Designing a nanobody against a Paenibacillus LexA-type protein

The target is a LexA repressor DNA-binding domain-containing protein from Paenibacillus.

Target sequence: MKPITDKEKEVLEALIMIVARDHYPPTLRELAKEVGLSSTAVIHGLLERLEYKGYIQRGHNKPRALRVIKGVVDDIETTTAQEA

Starting nanobody, numbered sequentially along the chain: EVQLVESGGGLVQPGGSLRLSCAASGFTFSYWFMSWVRQAPGKGLEWIGRISLLGTTKYNPSLQSLVTISRDNSKNTLYLQMNSLRAEDTATYYCARDTGVRTIRMDYWGQGTTVTVSS

Every structure and binding verdict here comes from computation, with no laboratory measurement behind it.

What is the expected effect of L53Y on binding? In the starting design, our first reference, binder Leu53 in CDR2 rests against target Glu13 and Ile16. The swap is expected to diminish binding greatly. The variant has no reliable placement, but a rigid aromatic ring may be too bulky beside this target helix.

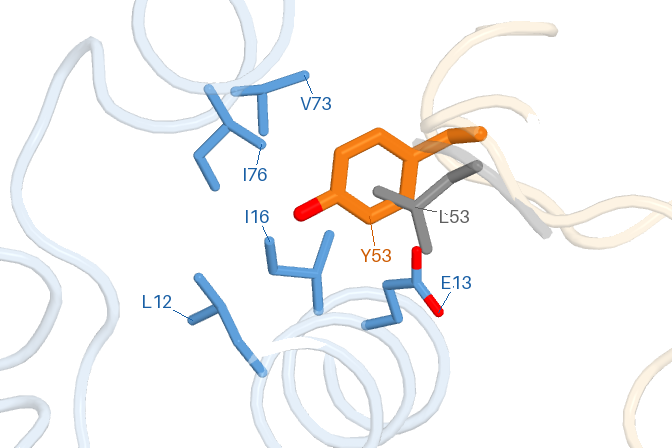
L53Y with target Glu13 and Ile16, showing the old side chain in gray, the new one in orange and target residues in blue. Only one of the repeated predictions is pictured each time, with dashes for its possible hydrogen bonds; some don't hold up in repeat predictions, and the text doesn't count them.

How does Y31N+L54F+T103P+I104P look for predicted binding? Binder Tyr31 touches target Ile16 and Ala20, while binder Leu54 meets target Lys9, Glu13 and Ile76. Binder Thr103 and Ile104 make no lasting contact. The prediction is very poor, and the reference stays. With no dependable structure, the loss cannot be divided among the four swaps, although adjacent prolines could distort CDR3.

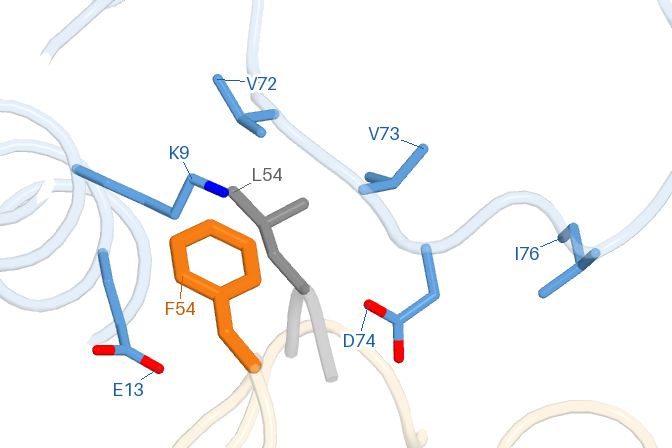
L54F with target Lys9, Glu13, Val73 and Ile76.

Is Y31E+L53E predicted to bind better or worse than the reference? Binder Tyr31 and Leu53 share target Ile16, and reach target Ala20 and Glu13 respectively. Predicted binding is far worse, and no convincing complex emerges. Two carboxylates probably cover this nonpolar patch poorly, and one may be repelled by target Glu13.

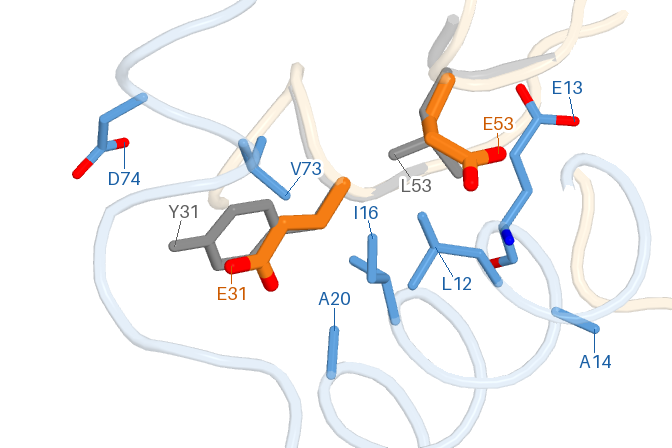
Y31E+L53E laid onto the reference's pose, with target Glu13, Ile16 and Ala20.

Is L54K harmful or helpful to the complex? Binder Leu54 lies against target Lys9, Glu13 and Ile76, and its backbone hydrogen bonds to that glutamate. The swap is predicted to be very harmful. Its contacts are uncertain, but it plausibly trades hydrophobic packing for repulsion from target Lys9.

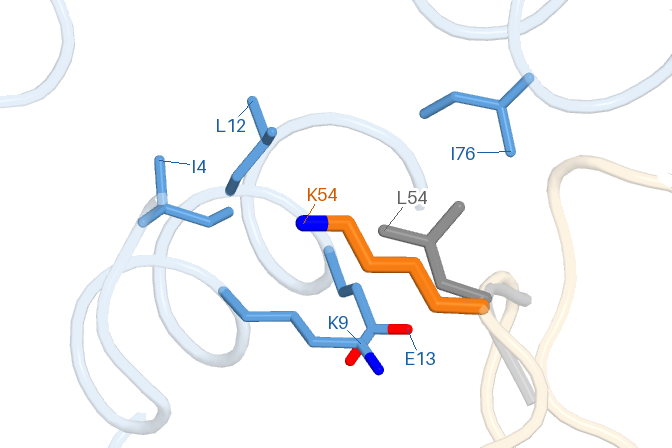
L54K laid onto the reference's pose, with target Lys9, Glu13 and Ile76.

What should we expect from W32L+R105N? Binder Trp32 covers target Met17, Ala20 and Arg21, and binder Arg105 sits near the like charge of that arginine. The pair is expected to diminish binding, so the starting design remains the reference. No trustworthy arrangement is found. Losing the aromatic ring may cost more than removing the repulsion gains, though the two effects cannot be separated.

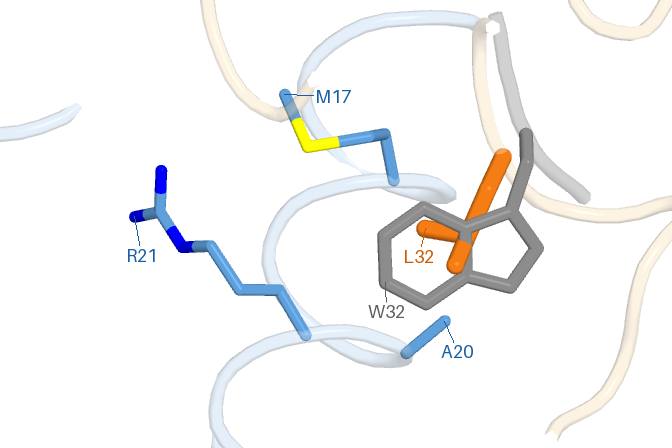
W32L with target Met17, Ala20 and Arg21.

How does F33Y+L53Q look? Binder Phe33 touches target Glu13 and Met17, and binder Leu53 touches target Glu13 and Ile16. It looks promising: predicted binding improves, and this becomes the reference.

Both new side chains keep those contacts and add hydrogen bonds to the target backbone, binder Tyr33 at Ala14 and binder Gln53 at Glu13. Target Glu13 also gains packing from binder Ser52 and a hydrogen bond from binder Thr56, while losing its bond to the backbone of binder Leu54. Adding polar bonds without giving up packing probably explains the gain, which belongs to the pair.

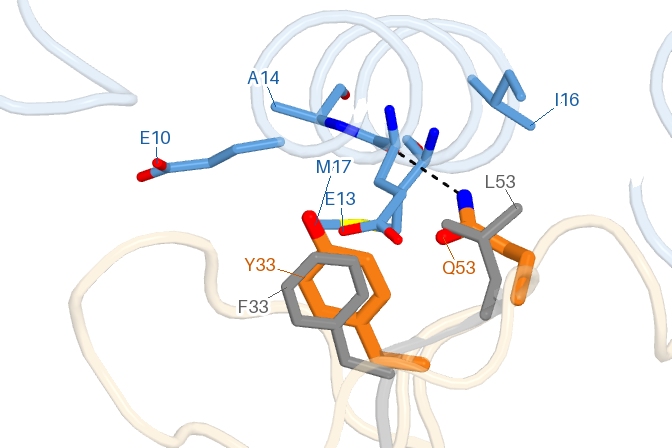
F33Y+L53Q with target Glu13, Ala14, Ile16 and Met17.

If we order W32F, is it expected to bind better or worse than the reference? Binder Trp32 spans target Met17, Ala20 and Arg21. Neither: predicted binding is about the same, and the swap is not kept in this round. Binder Phe32 gives up the methionine but holds the other two, suggesting that a single ring is enough here.

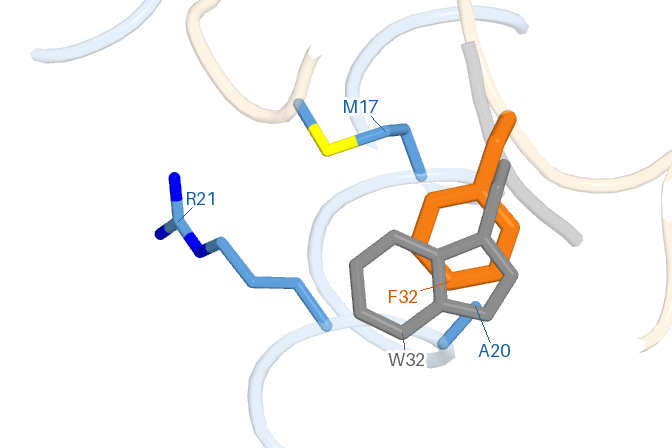
W32F with target Met17, Ala20 and Arg21.

Does T99V harm or help the complex? Binder Thr99 in CDR3 hydrogen bonds through its backbone to target Arg21. The swap is predicted to help and joins the reference. Binder Val99 keeps that bond and also rests against the arginine. Valine has a methyl where threonine has a hydroxyl, which probably suits the hydrocarbon stretch of the arginine side chain.

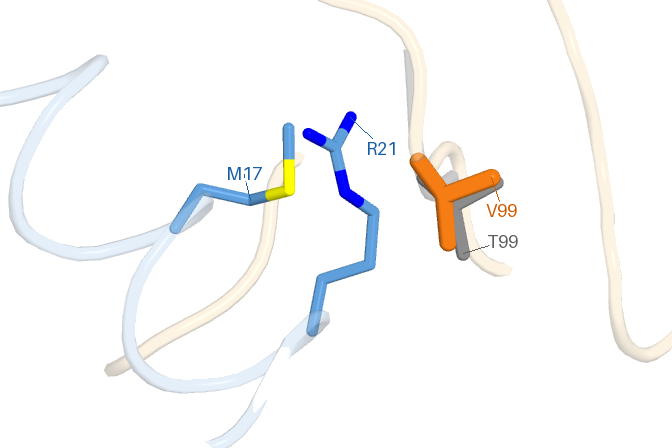
T99V with target Met17 and Arg21.

What effect is expected from W32F+S52T+L54F+I104P? Binder Trp32 covers target Met17, Ala20 and Arg21, and binder Ser52 hydrogen bonds to target Glu13. Binder Leu54 touches target Lys9, Glu13 and Ile76, now with a backbone bond to the lysine, while binder Ile104 has no stable partner. The set is expected to enhance binding, and all four swaps enter the reference.

Binder Phe54 loses the backbone bond but extends its packing to target Leu12 and Ile16. Binder Thr52 keeps its hydrogen bond, and binder Pro104 still makes no lasting contact. Target Met17 passes from binder position 32 to binder Val99. Fuller coverage of the hydrophobic patch by Phe54 is a plausible cause, though this round does not isolate it. L54F and I104P also appeared in the second round, so neither is always damaging.

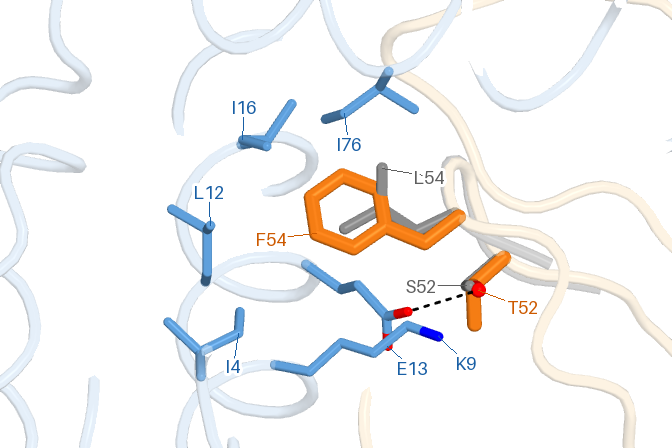
S52T+L54F with target Lys9, Leu12, Glu13, Ile16 and Ile76.

How does V99I look for modelled binding? Binder Val99 touches target Met17 and Arg21, with a backbone bond to the latter. It looks unremarkable, with predicted binding essentially unchanged, so valine stays. Isoleucine makes the same contacts, and its extra carbon apparently finds nothing more to cover.

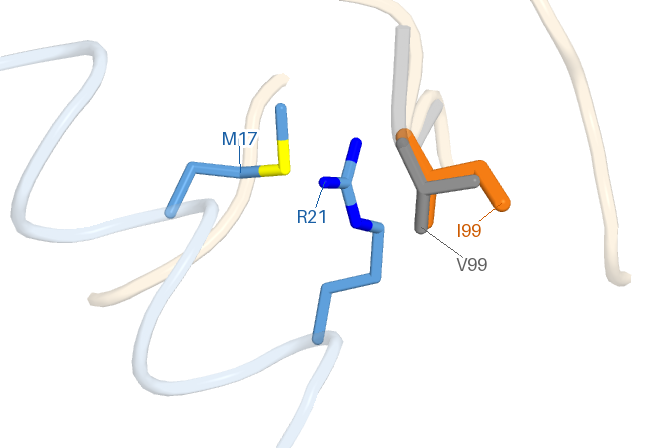
V99I with target Met17 and Arg21.

Is Y31V+Q53L+V101Y+R102E expected to bind better or worse than the reference? Binder Tyr31 now touches target Ile16, Ala20 and Val73, and binder Gln53 bonds to the backbone of target Glu13. Binder Val101 nestles among target Ala14, Ile18, Glu34 and Val35, while binder Arg102 lies along target Glu34, Val35 and Gly36. Predicted binding drops steeply, with no credible placement on the target, and the swaps are discarded. Tyrosine may overfill the valine's niche, glutamate may be repelled by target Glu34, and leucine cannot make the glutamine's hydrogen bond. Any of these could contribute.

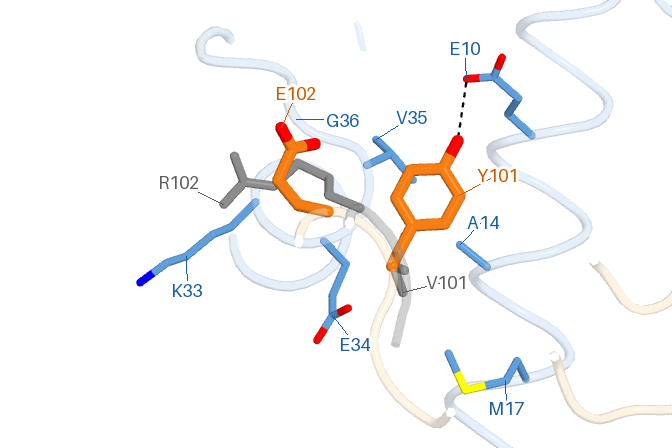
V101Y+R102E with target Glu10, Ala14, Glu34 and Val35.

Is F54K harmful or helpful? Binder Phe54 covers target Lys9, Leu12, Glu13, Ile16 and Ile76. The computed effect is very harmful. Binder Lys54 touches target Lys9 and Val73 and forms hydrogen bonds with target Glu13 and the Val73 backbone, but abandons the leucine and both isoleucines. Binder Thr56 also loses its bond to target Glu13. Lysine has now fared badly here twice, suggesting that polar bonds cannot replace hydrophobic cover at this spot.

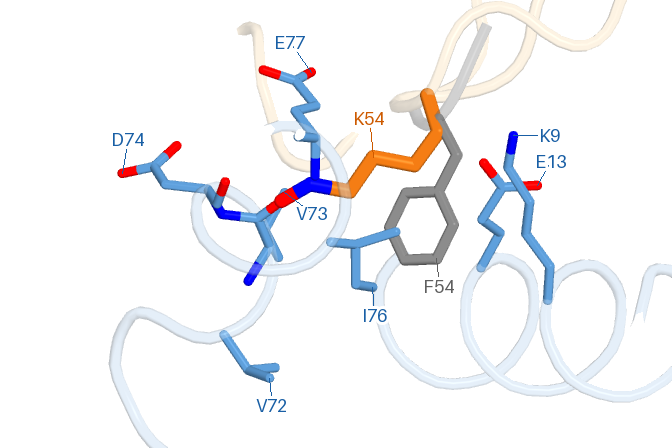
F54K with target Lys9, Glu13, Val73 and Ile76.

What is F32P+F54L expected to do? Binder Phe32 leans on target Ala20 and Arg21, and binder Phe54 covers the patch around target Leu12, Ile16 and Ile76. The pair is expected to diminish binding greatly. Binder Pro32 only grazes target Met17, and binder Leu54 regains its backbone bond to target Lys9 but misses both isoleucines. Binder Val101 takes over target Met17 from binder Val99 and leaves target Ala14. Since leucine served in earlier references, proline reshaping CDR1 is a reasonable suspect, though both swaps shed packing.

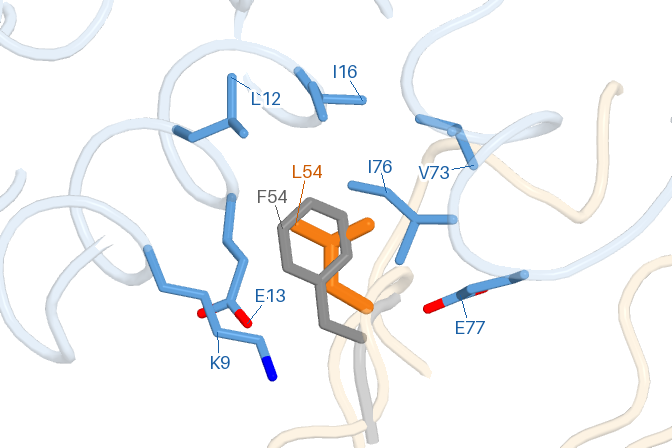
F54L with target Lys9, Leu12, Glu13, Ile16 and Ile76.

What is the outlook for Y31T? Binder Tyr31 contacts target Ile16, Ala20 and Val73. It is unremarkable: modelled binding holds about level, and tyrosine stays. Binder Thr31 keeps target Ile16 and Val73 but loses the alanine, and binder Val99 slips off target Met17. A small branched side chain seems able to supply the packing that matters here.

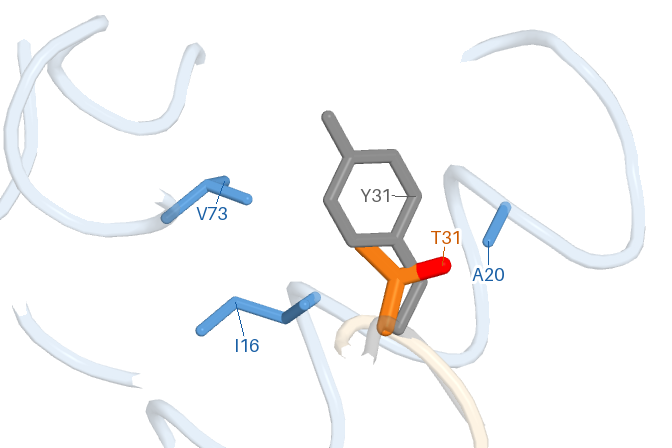
Y31T with target Ile16, Ala20 and Val73.

Is F32W+Y33R+F54I+D98Y predicted to bind better or worse than the reference? Binder Phe32 touches target Ala20 and Arg21, and binder Tyr33 meets target Glu13, Met17 and the Ala14 backbone. Binder Phe54 covers the patch around target Leu12, while binder Asp98 just brushes target Met17. Binding is predicted to be far worse. There is no reliable structure to explain why, although removing two well-packed rings, at binder positions 33 and 54, could contribute.

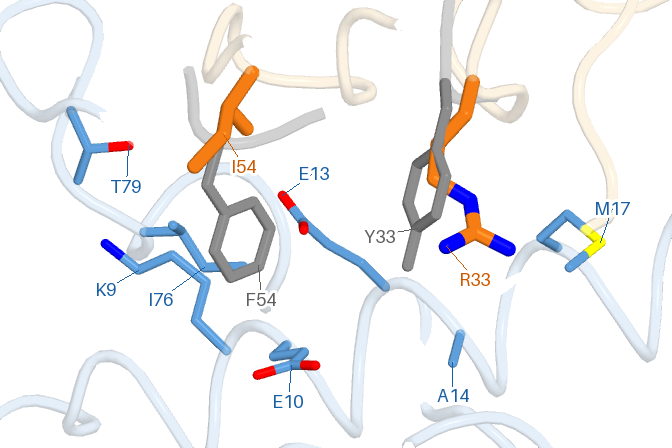
Y33R+F54I with target Lys9, Glu13, Ala14, Met17 and Ile76.

Does F32W+Y33V+V99W+R102Q harm or help the complex? Binder Phe32 and Val99 share target Arg21, binder Tyr33 engages target Glu13, Ala14 and Met17, and binder Arg102 runs along target Glu34 to Gly36. The set is predicted to do great harm, and the reference stands.

Binder Trp32 regains target Met17, but binder Val33 has no stable contact, binder Trp99 loses the methionine and its backbone bond to target Arg21, and binder Gln102 keeps only target Val35. Binder Thr56 and Val101 lose their holds on target Glu13 and Ile18 respectively. These scattered losses probably outweigh any relief from binder Arg105 no longer lying near target Arg21.

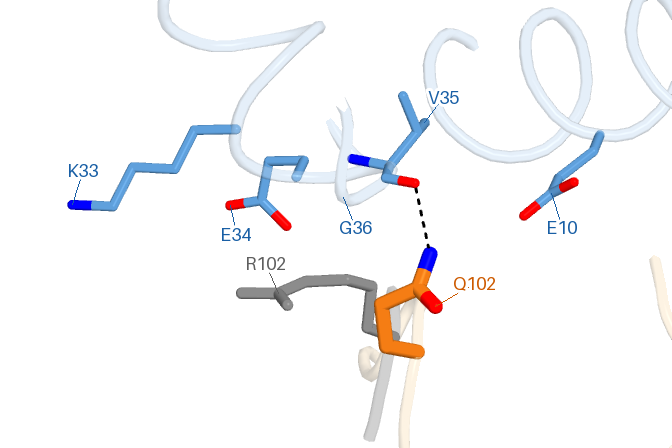
R102Q with target Glu34, Val35 and Gly36.

The best design overall carries W32F+F33Y+S52T+L53Q+L54F+T99V+I104P. Its interface is modelled with confidence, and it is predicted to bind far better than the start.

Final sequence: EVQLVESGGGLVQPGGSLRLSCAASGFTFSYFYMSWVRQAPGKGLEWIGRITQFGTTKYNPSLQSLVTISRDNSKNTLYLQMNSLRAEDTATYYCARDVGVRTPRMDYWGQGTTVTVSS

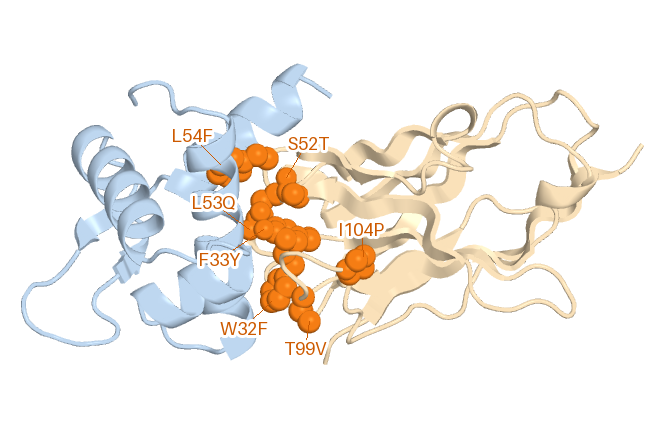
The whole final complex, with the target in pale blue, the binder in pale orange and side chains that differ from the start as orange spheres.

The predictions favor a binder that surrounds target Glu13 with neutral hydrogen-bonding groups and covers the nonpolar surface nearby. Binder Thr52, Gln53 and Thr56 supply those bonds, with binder Tyr33 reaching the neighboring target backbone. Binder position 54 favors a hydrophobic side chain, with phenylalanine giving the broadest cover. Binder position 32 accepts phenylalanine or tryptophan, 99 favors valine or isoleucine, and 31 tolerates tyrosine or threonine. Binder Val101 and Arg102 hold the region around target Val35 and seem worth keeping, though they were changed only alongside other residues.

The clearest things to avoid in the binder are lysine at 54 and tyrosine at 53. With less certainty, because the swaps came in groups, the predictions also disfavor glutamate at 31, 53 or 102, loss of the ring at 32 or 33, and bulky aromatics at 99 or 101.